# Nanobody mutations against a Micrococcales DUF1801 protein

The surface covered by this nanobody, on a DUF1801 domain-containing protein from Micrococcales, was largely helical. Alanines and a phenylalanine formed a nonpolar patch, bordered by acidic side chains, an arginine, and a loop leading into a strand.

Target sequence: MTLHLPPEIAERIETVTHAGRRADALTLIEMLREITGVEPTLWKGIIGFGEYHYRYASGHSGTAPAAGFAPRAGASVIYLPDGIDTYAAELAGLGPHKTGVGCLYIARLDRTNLSVLEDILARSFAAVTAGTFTQRARESSGTSGRPPLDPPAPPAR

Starting nanobody: EVQLVESGGGLVQAGGSLRLSCAASGFTVSYYIMGWYRQAPGKQRVVVASIFNRGKLTYANSVKGRFTISRDNAKNTVYLQMNSLKPEDTAVYYCARLDKSGNHLTFSWGQGTQVTVSS

A model of the two together, with the target as the first chain:
């Protein structure tokens, strides 16, 4: 287990009381480091990797983590800003999970097909970093049929 | 100077094949996440395929099973083999290198190559 973590990330991990959740968080950090090539940063409780810019048709804009997750009491919440429906075929082979509009809930990574998870995260990261994202998977919109989202609010700008 | 030069586009009948090339200079392609993106008229530029610096490949759902991204490190070139082409694949195709500056992620883009698929 590698303990080379930024101090704010190490502190965030220490707030997680569930030992399995802490171990899963370290696994996700290493996976996302390998995928993204950047170190994690803290986004209001989200452990995020890189950032992307979004702009809605309304003109509202901001930045959000390009990839990330939050260890929560019941599950690791893994954010997929391009939306969960994109990955419906892959999710069939993932193992036990629950979904929101733009997030994936996994209670235990030791029951998860990590190769499938890595594929999903890599593809989401590539899609999200393509440029200005006109629609996040956190908003209900008729365009492209994207469903409403449950991701946390974007970090302060 | 970083340069990405796409070639291999053209007009092709539906069901046909094309191979796009992205010749890179000023950097080593295997050190970067490289990708192919496309922009259809009036649409946003979207990812088609990516090759990560450790060799992992990803594809948009619309092209899985039909398109293959690869690289030749000796030639410093990234390829997109496009088979079973459909009219909806008509777009300008761009080669891209993912650039990182701390947490800031941007792309270096080529000039693009037109692919037109007739029905």
């Amino acid at each position: 287990m590698t303990l080379h973590l930024p101090p704010e990330i190490a502190e965030r991990i220490e707030t997680v009381t569930h030992a399995g959740r802490r171990a899963d968080a370290l696994t996700l950090i290493e996976m996302l480091r390998e995928i993204t090539g950047v170190e994690p940063t803290l986004w209001k409780g989200i452990i995020g990797f890189g950032e992307y810019h979004y702009r809605y048709a309304s003109g509202h804009s901001g930045t959000a983590p390009a990839a990330g997750f939050a260890p929560r009491a019941g599950a690791s919440v893994i954010y997929l800003p391009d939306g969960i429906d994109t990955y419906a075929a892959e999710l069939a082979g993932l193992g036990p999970h629950k979904t929101g509009v733009g997030c994936l809930y996994i209670a235990r990574l030791d029951r998860t097909n990590l190769s499938v998870l890595e594929d999903i995260l890599a593809r989401s990261f590539a899609a999200v970093t393509a440029g200005t994202f006109t629609q996040r998977a956190r908003e209900s919109s008729g365009t492209s049929g994207r469903p409403p989202l449950d991701p946390p609010a974007p970090p302060a700008r | 100077e970083v340069q990405l030069v796409e070639s291999g586009g053209g007009l092709v009948q539906a069901g046909g094949s094309l191979r796009l090339s992205c010749a890179a200079s000023g950097f080593t392609v295997s050190y970067y996440i490289m990708g192919w993106y496309r922009q259809a008229p009036g649409k946003q530029r979207v990812v088609v395929a990516s090759i990560f610096n450790r060799g992992k490949l990803t594809y948009a759902n619309s092209v899985k099973g039909r398109f293959t991204i690869s690289r030749d490190n000796a030639k410093n070139t990234v390829y997109l083999q496009m088979n079973s082409l459909k009219p909806e694949d008509t777009a300008v195709y761009y080669c891209a290198r993912l650039d990182k500056s701390g947490n800031h992620l941007t792309f270096s883009w080529g000039q693009g190559t037109q692919v037109t698929v007739s029905s």

All structures and binding outcomes here were computed predictions, with nothing measured in an assay. Residues are numbered sequentially along each chain, without an antibody numbering scheme. Each mutant was made from the best nanobody so far, called the template, and compared with it.

## L98→S

The L98→S mutant, altered in CDR3, underperformed the template in predicted binding. Leucine had rested against target F125, whereas the serine mutant could not be placed reliably. A small polar side chain was probably a poor partner for the aromatic ring, and L98 stayed.

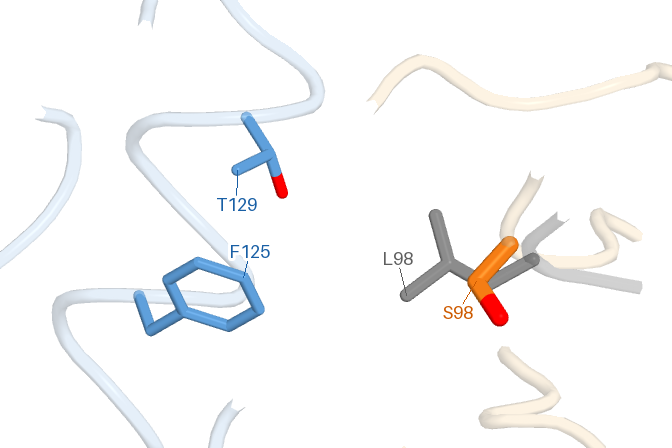
L98→S beside target F125 and T129, with the old side chain gray, the new one orange and target residues blue. The close-ups each come from a single predicted structure, whose polar contacts are dashed; the text counts only contacts that most of the models share.

## N103→Q

For N103→Q in CDR3, the computed verdict was an improved binder. Both residues made a backbone-to-backbone hydrogen bond with target E51. Glutamine also hydrogen-bonded to the backbone of target E39 and G50 and lay against T41 and G50. Its extra methylene apparently brought the amide within reach of these partners. This mutant became the template.

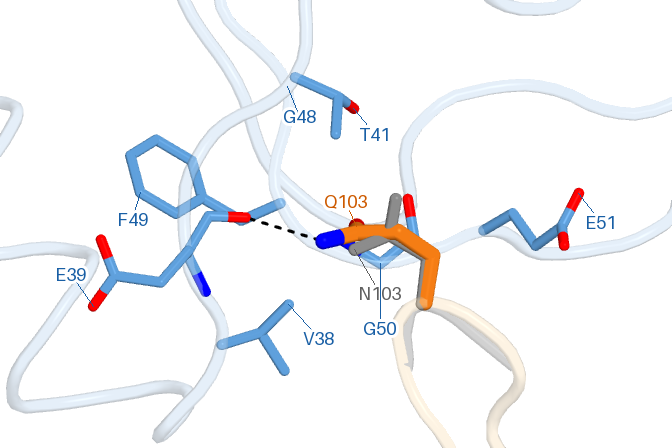
N103→Q with target E39, T41, G50 and E51.

## N53→R

The CDR2 mutation N53→R brought an improvement in predicted affinity. Asparagine had made no lasting contact, but the longer arginine donated a hydrogen bond to the backbone of target E34. Its charge may also have suited this acidic edge. Elsewhere, binder K56 gained a salt bridge with target E118. R53 was carried forward alongside Q103.

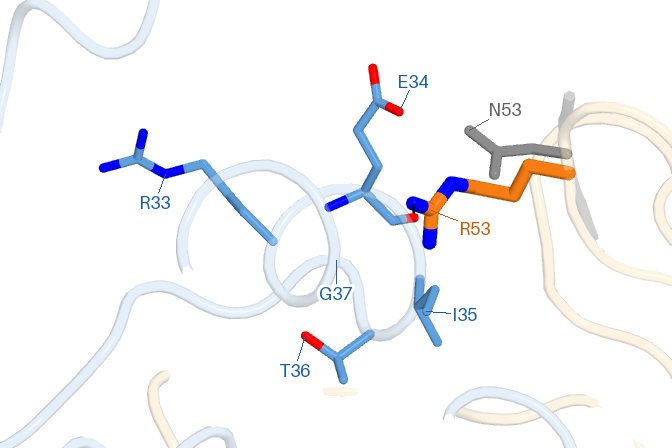
N53→R beside the target stretch from R33 to G37.

## Y59→R

Predicted affinity went down with Y59→R in CDR2. The tyrosine's backbone had hydrogen-bonded to target R123, which the new arginine only grazed. Repulsion between the positive charges was a possible cause, although the contacts did not establish it. The template kept Y59.

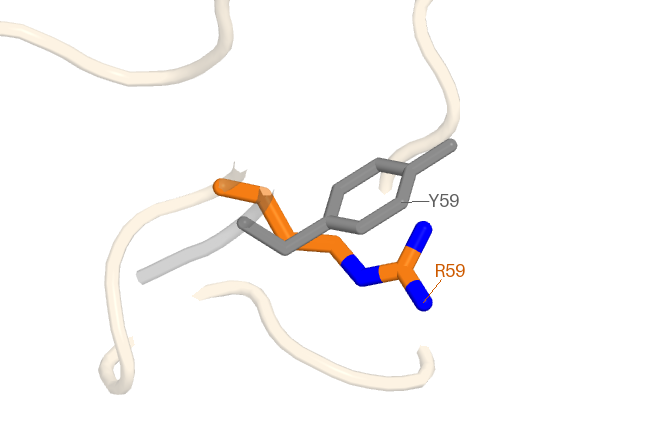
Y59→R, with no target residue near enough to draw.

## K100→F and H104→Q

Together, the CDR3 mutations K100→F and H104→Q were flagged for a large predicted affinity loss. Binder K100 had leaned on target G37, and H104 had brushed target E51 and H53. The mutant had no dependable binding position. Losing a flexible cation beside an acidic region may have hurt, but the two effects could not be separated, and neither mutation was kept.

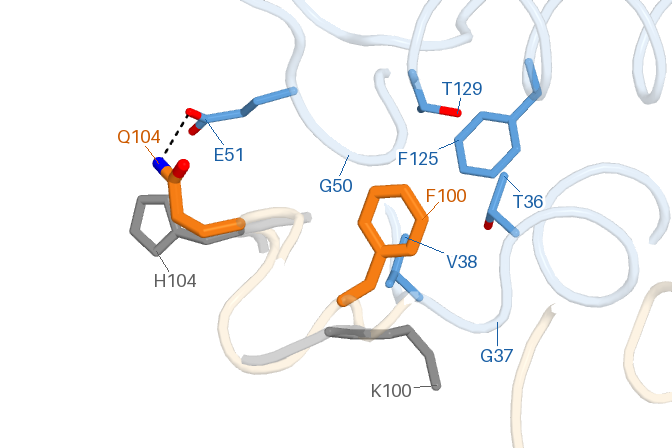
K100→F and H104→Q with target G37, V38, G50 and E51.

## G102→K

With G102→K in CDR3, the binder's hold was predicted to loosen sharply. Glycine had only skimmed target V38, and the mutant's placement was uncertain, so contacts explained little. Glycine permits backbone angles that other residues resist, and the loop may have needed these to position binder Q103. G102 stayed.

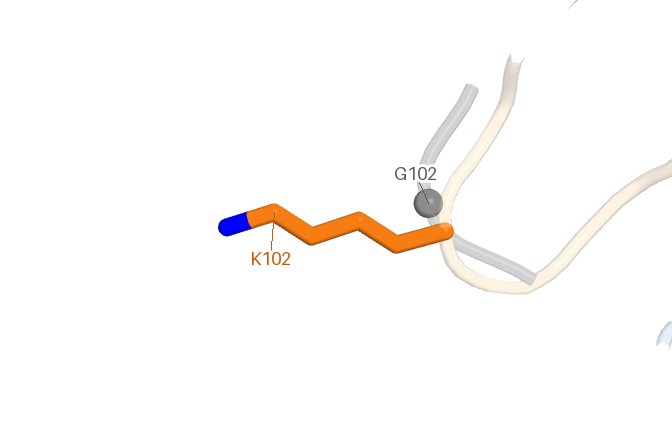
G102→K, with no target residue within drawing distance.

## K56→R and F107→L

The mutant combining K56→R in CDR2 with F107→L in CDR3 far outperformed the template in modelled binding. Arginine preserved the lysine's packing against target E118 and its salt bridges with E118 and D119. Leucine touched only target A130, where phenylalanine had also reached T129 and F133.

These contacts did not account for the gain. Arginine's broad charged group may have met the carboxylates better, or leucine may have fitted more easily, but neither mutation was tested alone. Both entered the template.

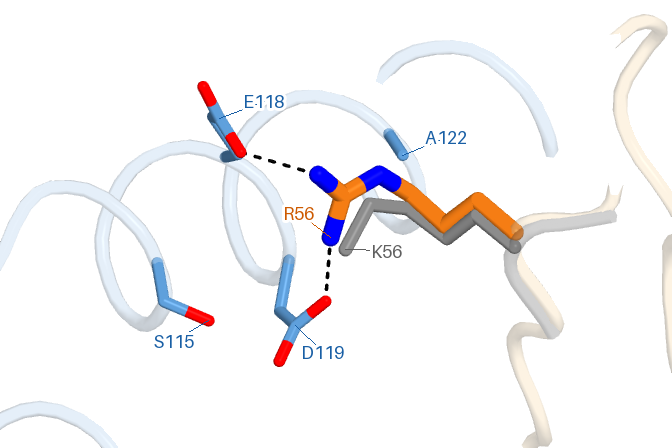
K56→R with target S115, E118, D119 and A122.

## I33→H

For I33→H in CDR1, the computed verdict was a severely impaired binder. Isoleucine had contacted target T36 and F125. Histidine retained only F125, although binder K100 picked up a contact with target V38. A flat, polar ring seemed a poor substitute for a branched hydrocarbon here, and I33 was retained.

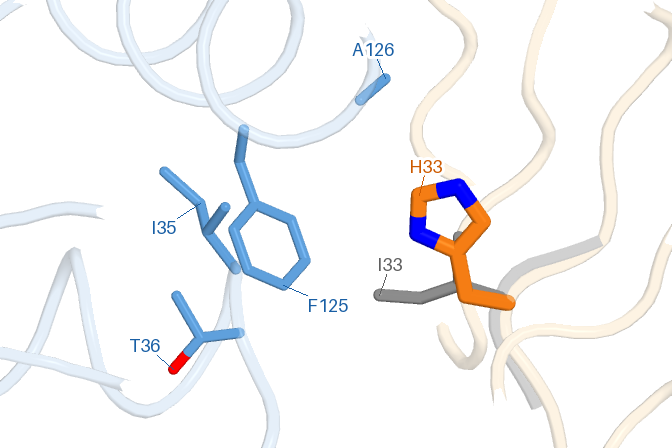
I33→H among target I35, T36, F125 and A126.

## L105→K

L105→K in CDR3 produced a steep decline in predicted affinity. Leucine had nestled against target G50, F125 and T129, and no trustworthy arrangement emerged with lysine. Burying a charge means stripping away its water, a cost this uncharged patch probably could not repay. The template was unchanged.

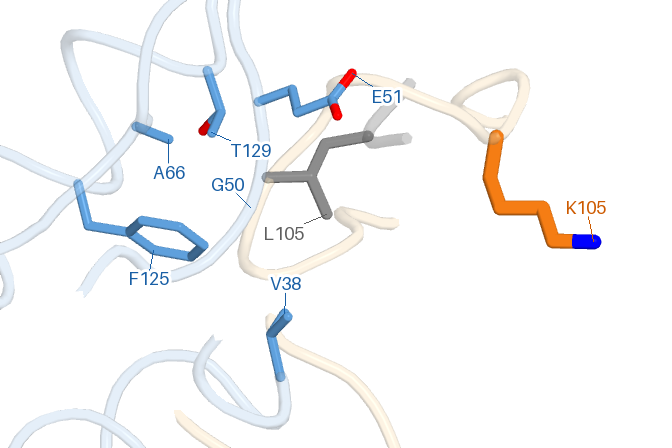
L105→K, overlaid on the template's pose, with target G50, F125 and T129.

## Y59→A

Predicted affinity stayed about the same with Y59→A in CDR2. As with arginine, the backbone hydrogen bond to target R123 gave way to a glancing contact. Neither that bond nor the ring therefore seemed essential, suggesting that arginine's penalty came from something it added, such as charge. The template kept tyrosine.

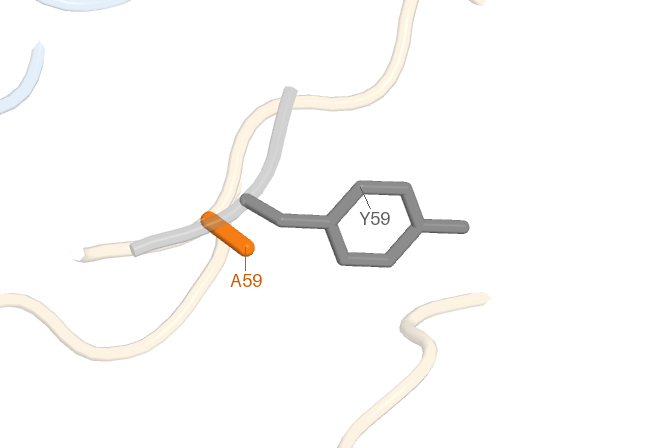
Y59→A, with no target residue close enough to show.

## Y31→R and I33→F

The CDR1 pair Y31→R and I33→F was flagged for a predicted loss of affinity. Position 31 had no persistent target contact before or after. At position 33, phenylalanine met target A126 in place of T36 and F125, perhaps because the ring did not fit isoleucine's space. An indirect effect of R31 remained possible, and both mutations were dropped.

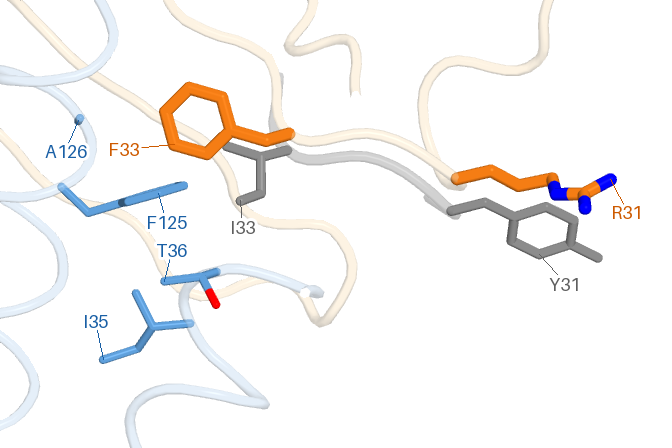
Y31→R and I33→F with target T36, F125 and A126.

## I33→Q and Q103→K

With I33→Q in CDR1 and Q103→K in CDR3, the binder's hold was expected to loosen. Q33 kept target F125 but lost T36. K103 kept its packing and backbone pairing with target E51, but lost the hydrogen bonds to E39 and G50 and the packing against T41 and G50. Lysine cannot both donate and accept hydrogen bonds as an amide does, though either mutation could have been responsible. New contacts from binder F52 to target F125 and binder K100 to target V38 evidently did not compensate, and the template stood.

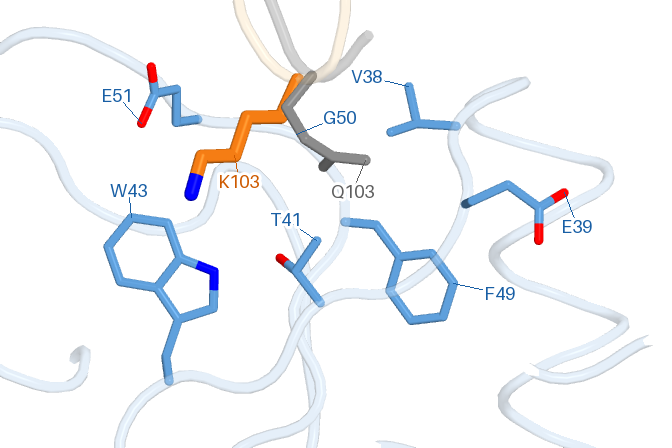
Q103→K with target E39, T41, G50 and E51.

## F52→I and L105→H

The mutant carrying F52→I in CDR2 and L105→H in CDR3 fell far short of the template in predicted binding. F52 had covered target I35 and A122, while L105 had covered G50, F125 and T129. The new complex was too uncertain to interpret. Shrinking one nonpolar side chain or making the other polar could each have disturbed the packing. Neither mutation was adopted.

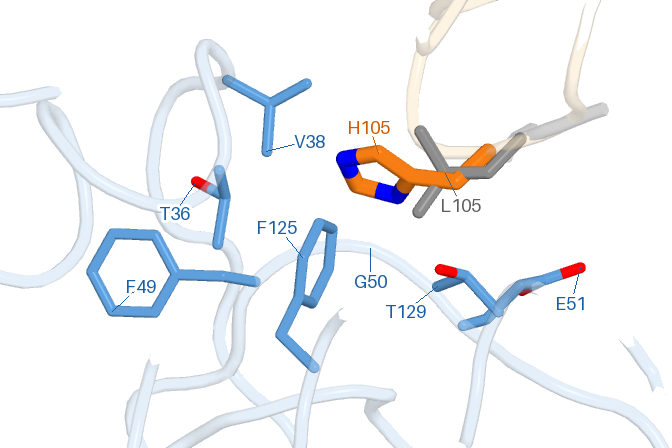
L105→H with target V38, G50, F125 and T129.

## R53→I and Y59→P

For R53→I with Y59→P, both in CDR2, the modelled verdict was an impaired binder. Isoleucine, which has no side-chain donor, lost the hydrogen bond to the backbone of target E34. Proline replaced the backbone bond to target R123 with a faint contact. Alanine had done the same harmlessly, so the loss of R53 or proline's rigid backbone seemed likelier causes. The pair was set aside.

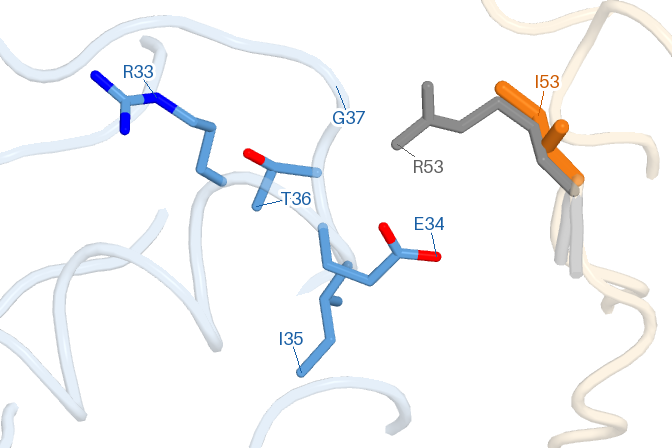
R53→I beside target R33, E34 and I35.

## F52→L and G102→I

Combining F52→L in CDR2 with G102→I in CDR3 gave a large decline in computed affinity. In the template, F52 had lain against target I35 and A122, and G102 had hardly reached target V38. The mutant could not be positioned with confidence. This echoed G102→K, so losing glycine may have been enough, though the missing aromatic ring could have contributed. Neither mutation was kept.

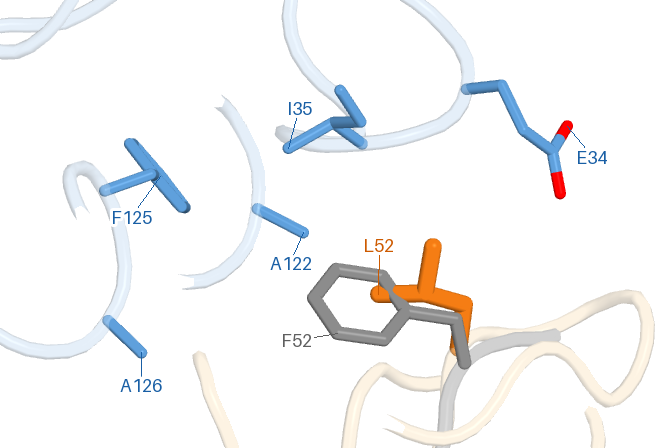
F52→L with target I35, A122 and F125.

## I33→L and R54→Y

Predicted affinity fell with I33→L in CDR1 and R54→Y in CDR2. Leucine, despite matching isoleucine in size, kept target F125 but lost T36. Tyrosine still lay against target E34 but could not form arginine's salt bridge. Either loss might have outweighed the contact that binder K100 gained with target V38, and the template remained as it was.

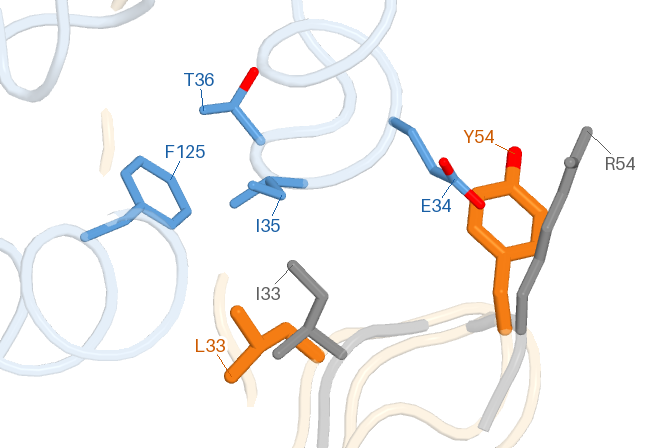
I33→L and R54→Y with target E34, T36 and F125.

## The design with N53→R, K56→R, N103→Q and F107→L

The best design carried these four mutations. It was predicted to bind far better than the starting nanobody, and its interface was modelled with confidence.

Final sequence: EVQLVESGGGLVQAGGSLRLSCAASGFTVSYYIMGWYRQAPGKQRVVVASIFRRGRLTYANSVKGRFTISRDNAKNTVYLQMNSLKPEDTAVYYCARLDKSGQHLTLSWGQGTQVTVSS

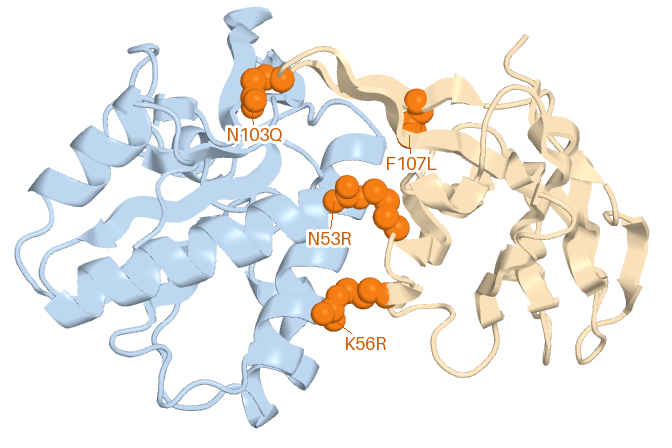
The whole final complex, with the target pale blue, the binder pale orange and the side chains that differ from the start as orange spheres.

## What this target wanted from a binder

The predictions favored aliphatic side chains around target F125, supplied by binder I33, L98 and L105. Beside them, binder F52 covered target I35 and A122, while L107 and framework Y37 and V47 covered other helical alanines. Shape appeared to matter at position 33, where every replacement lost target T36, although only histidine was tested alone.

Along the acidic border, the predictions favored long, positive side chains: binder R53 and R54 at target E34, and binder R56 at target E118 and D119. The benefit of R56 was seen only together with L107. At the target's loop and strand, they favored a glutamine at binder position 103, long enough to reach the backbone of target E39 and G50, with glycine just before it.

Binder position 59 tolerated alanine, but arginine there, near target R123, was disfavored. The other changes to avoid, by these predictions, were replacing binder G102 and putting polar or charged side chains against target F125.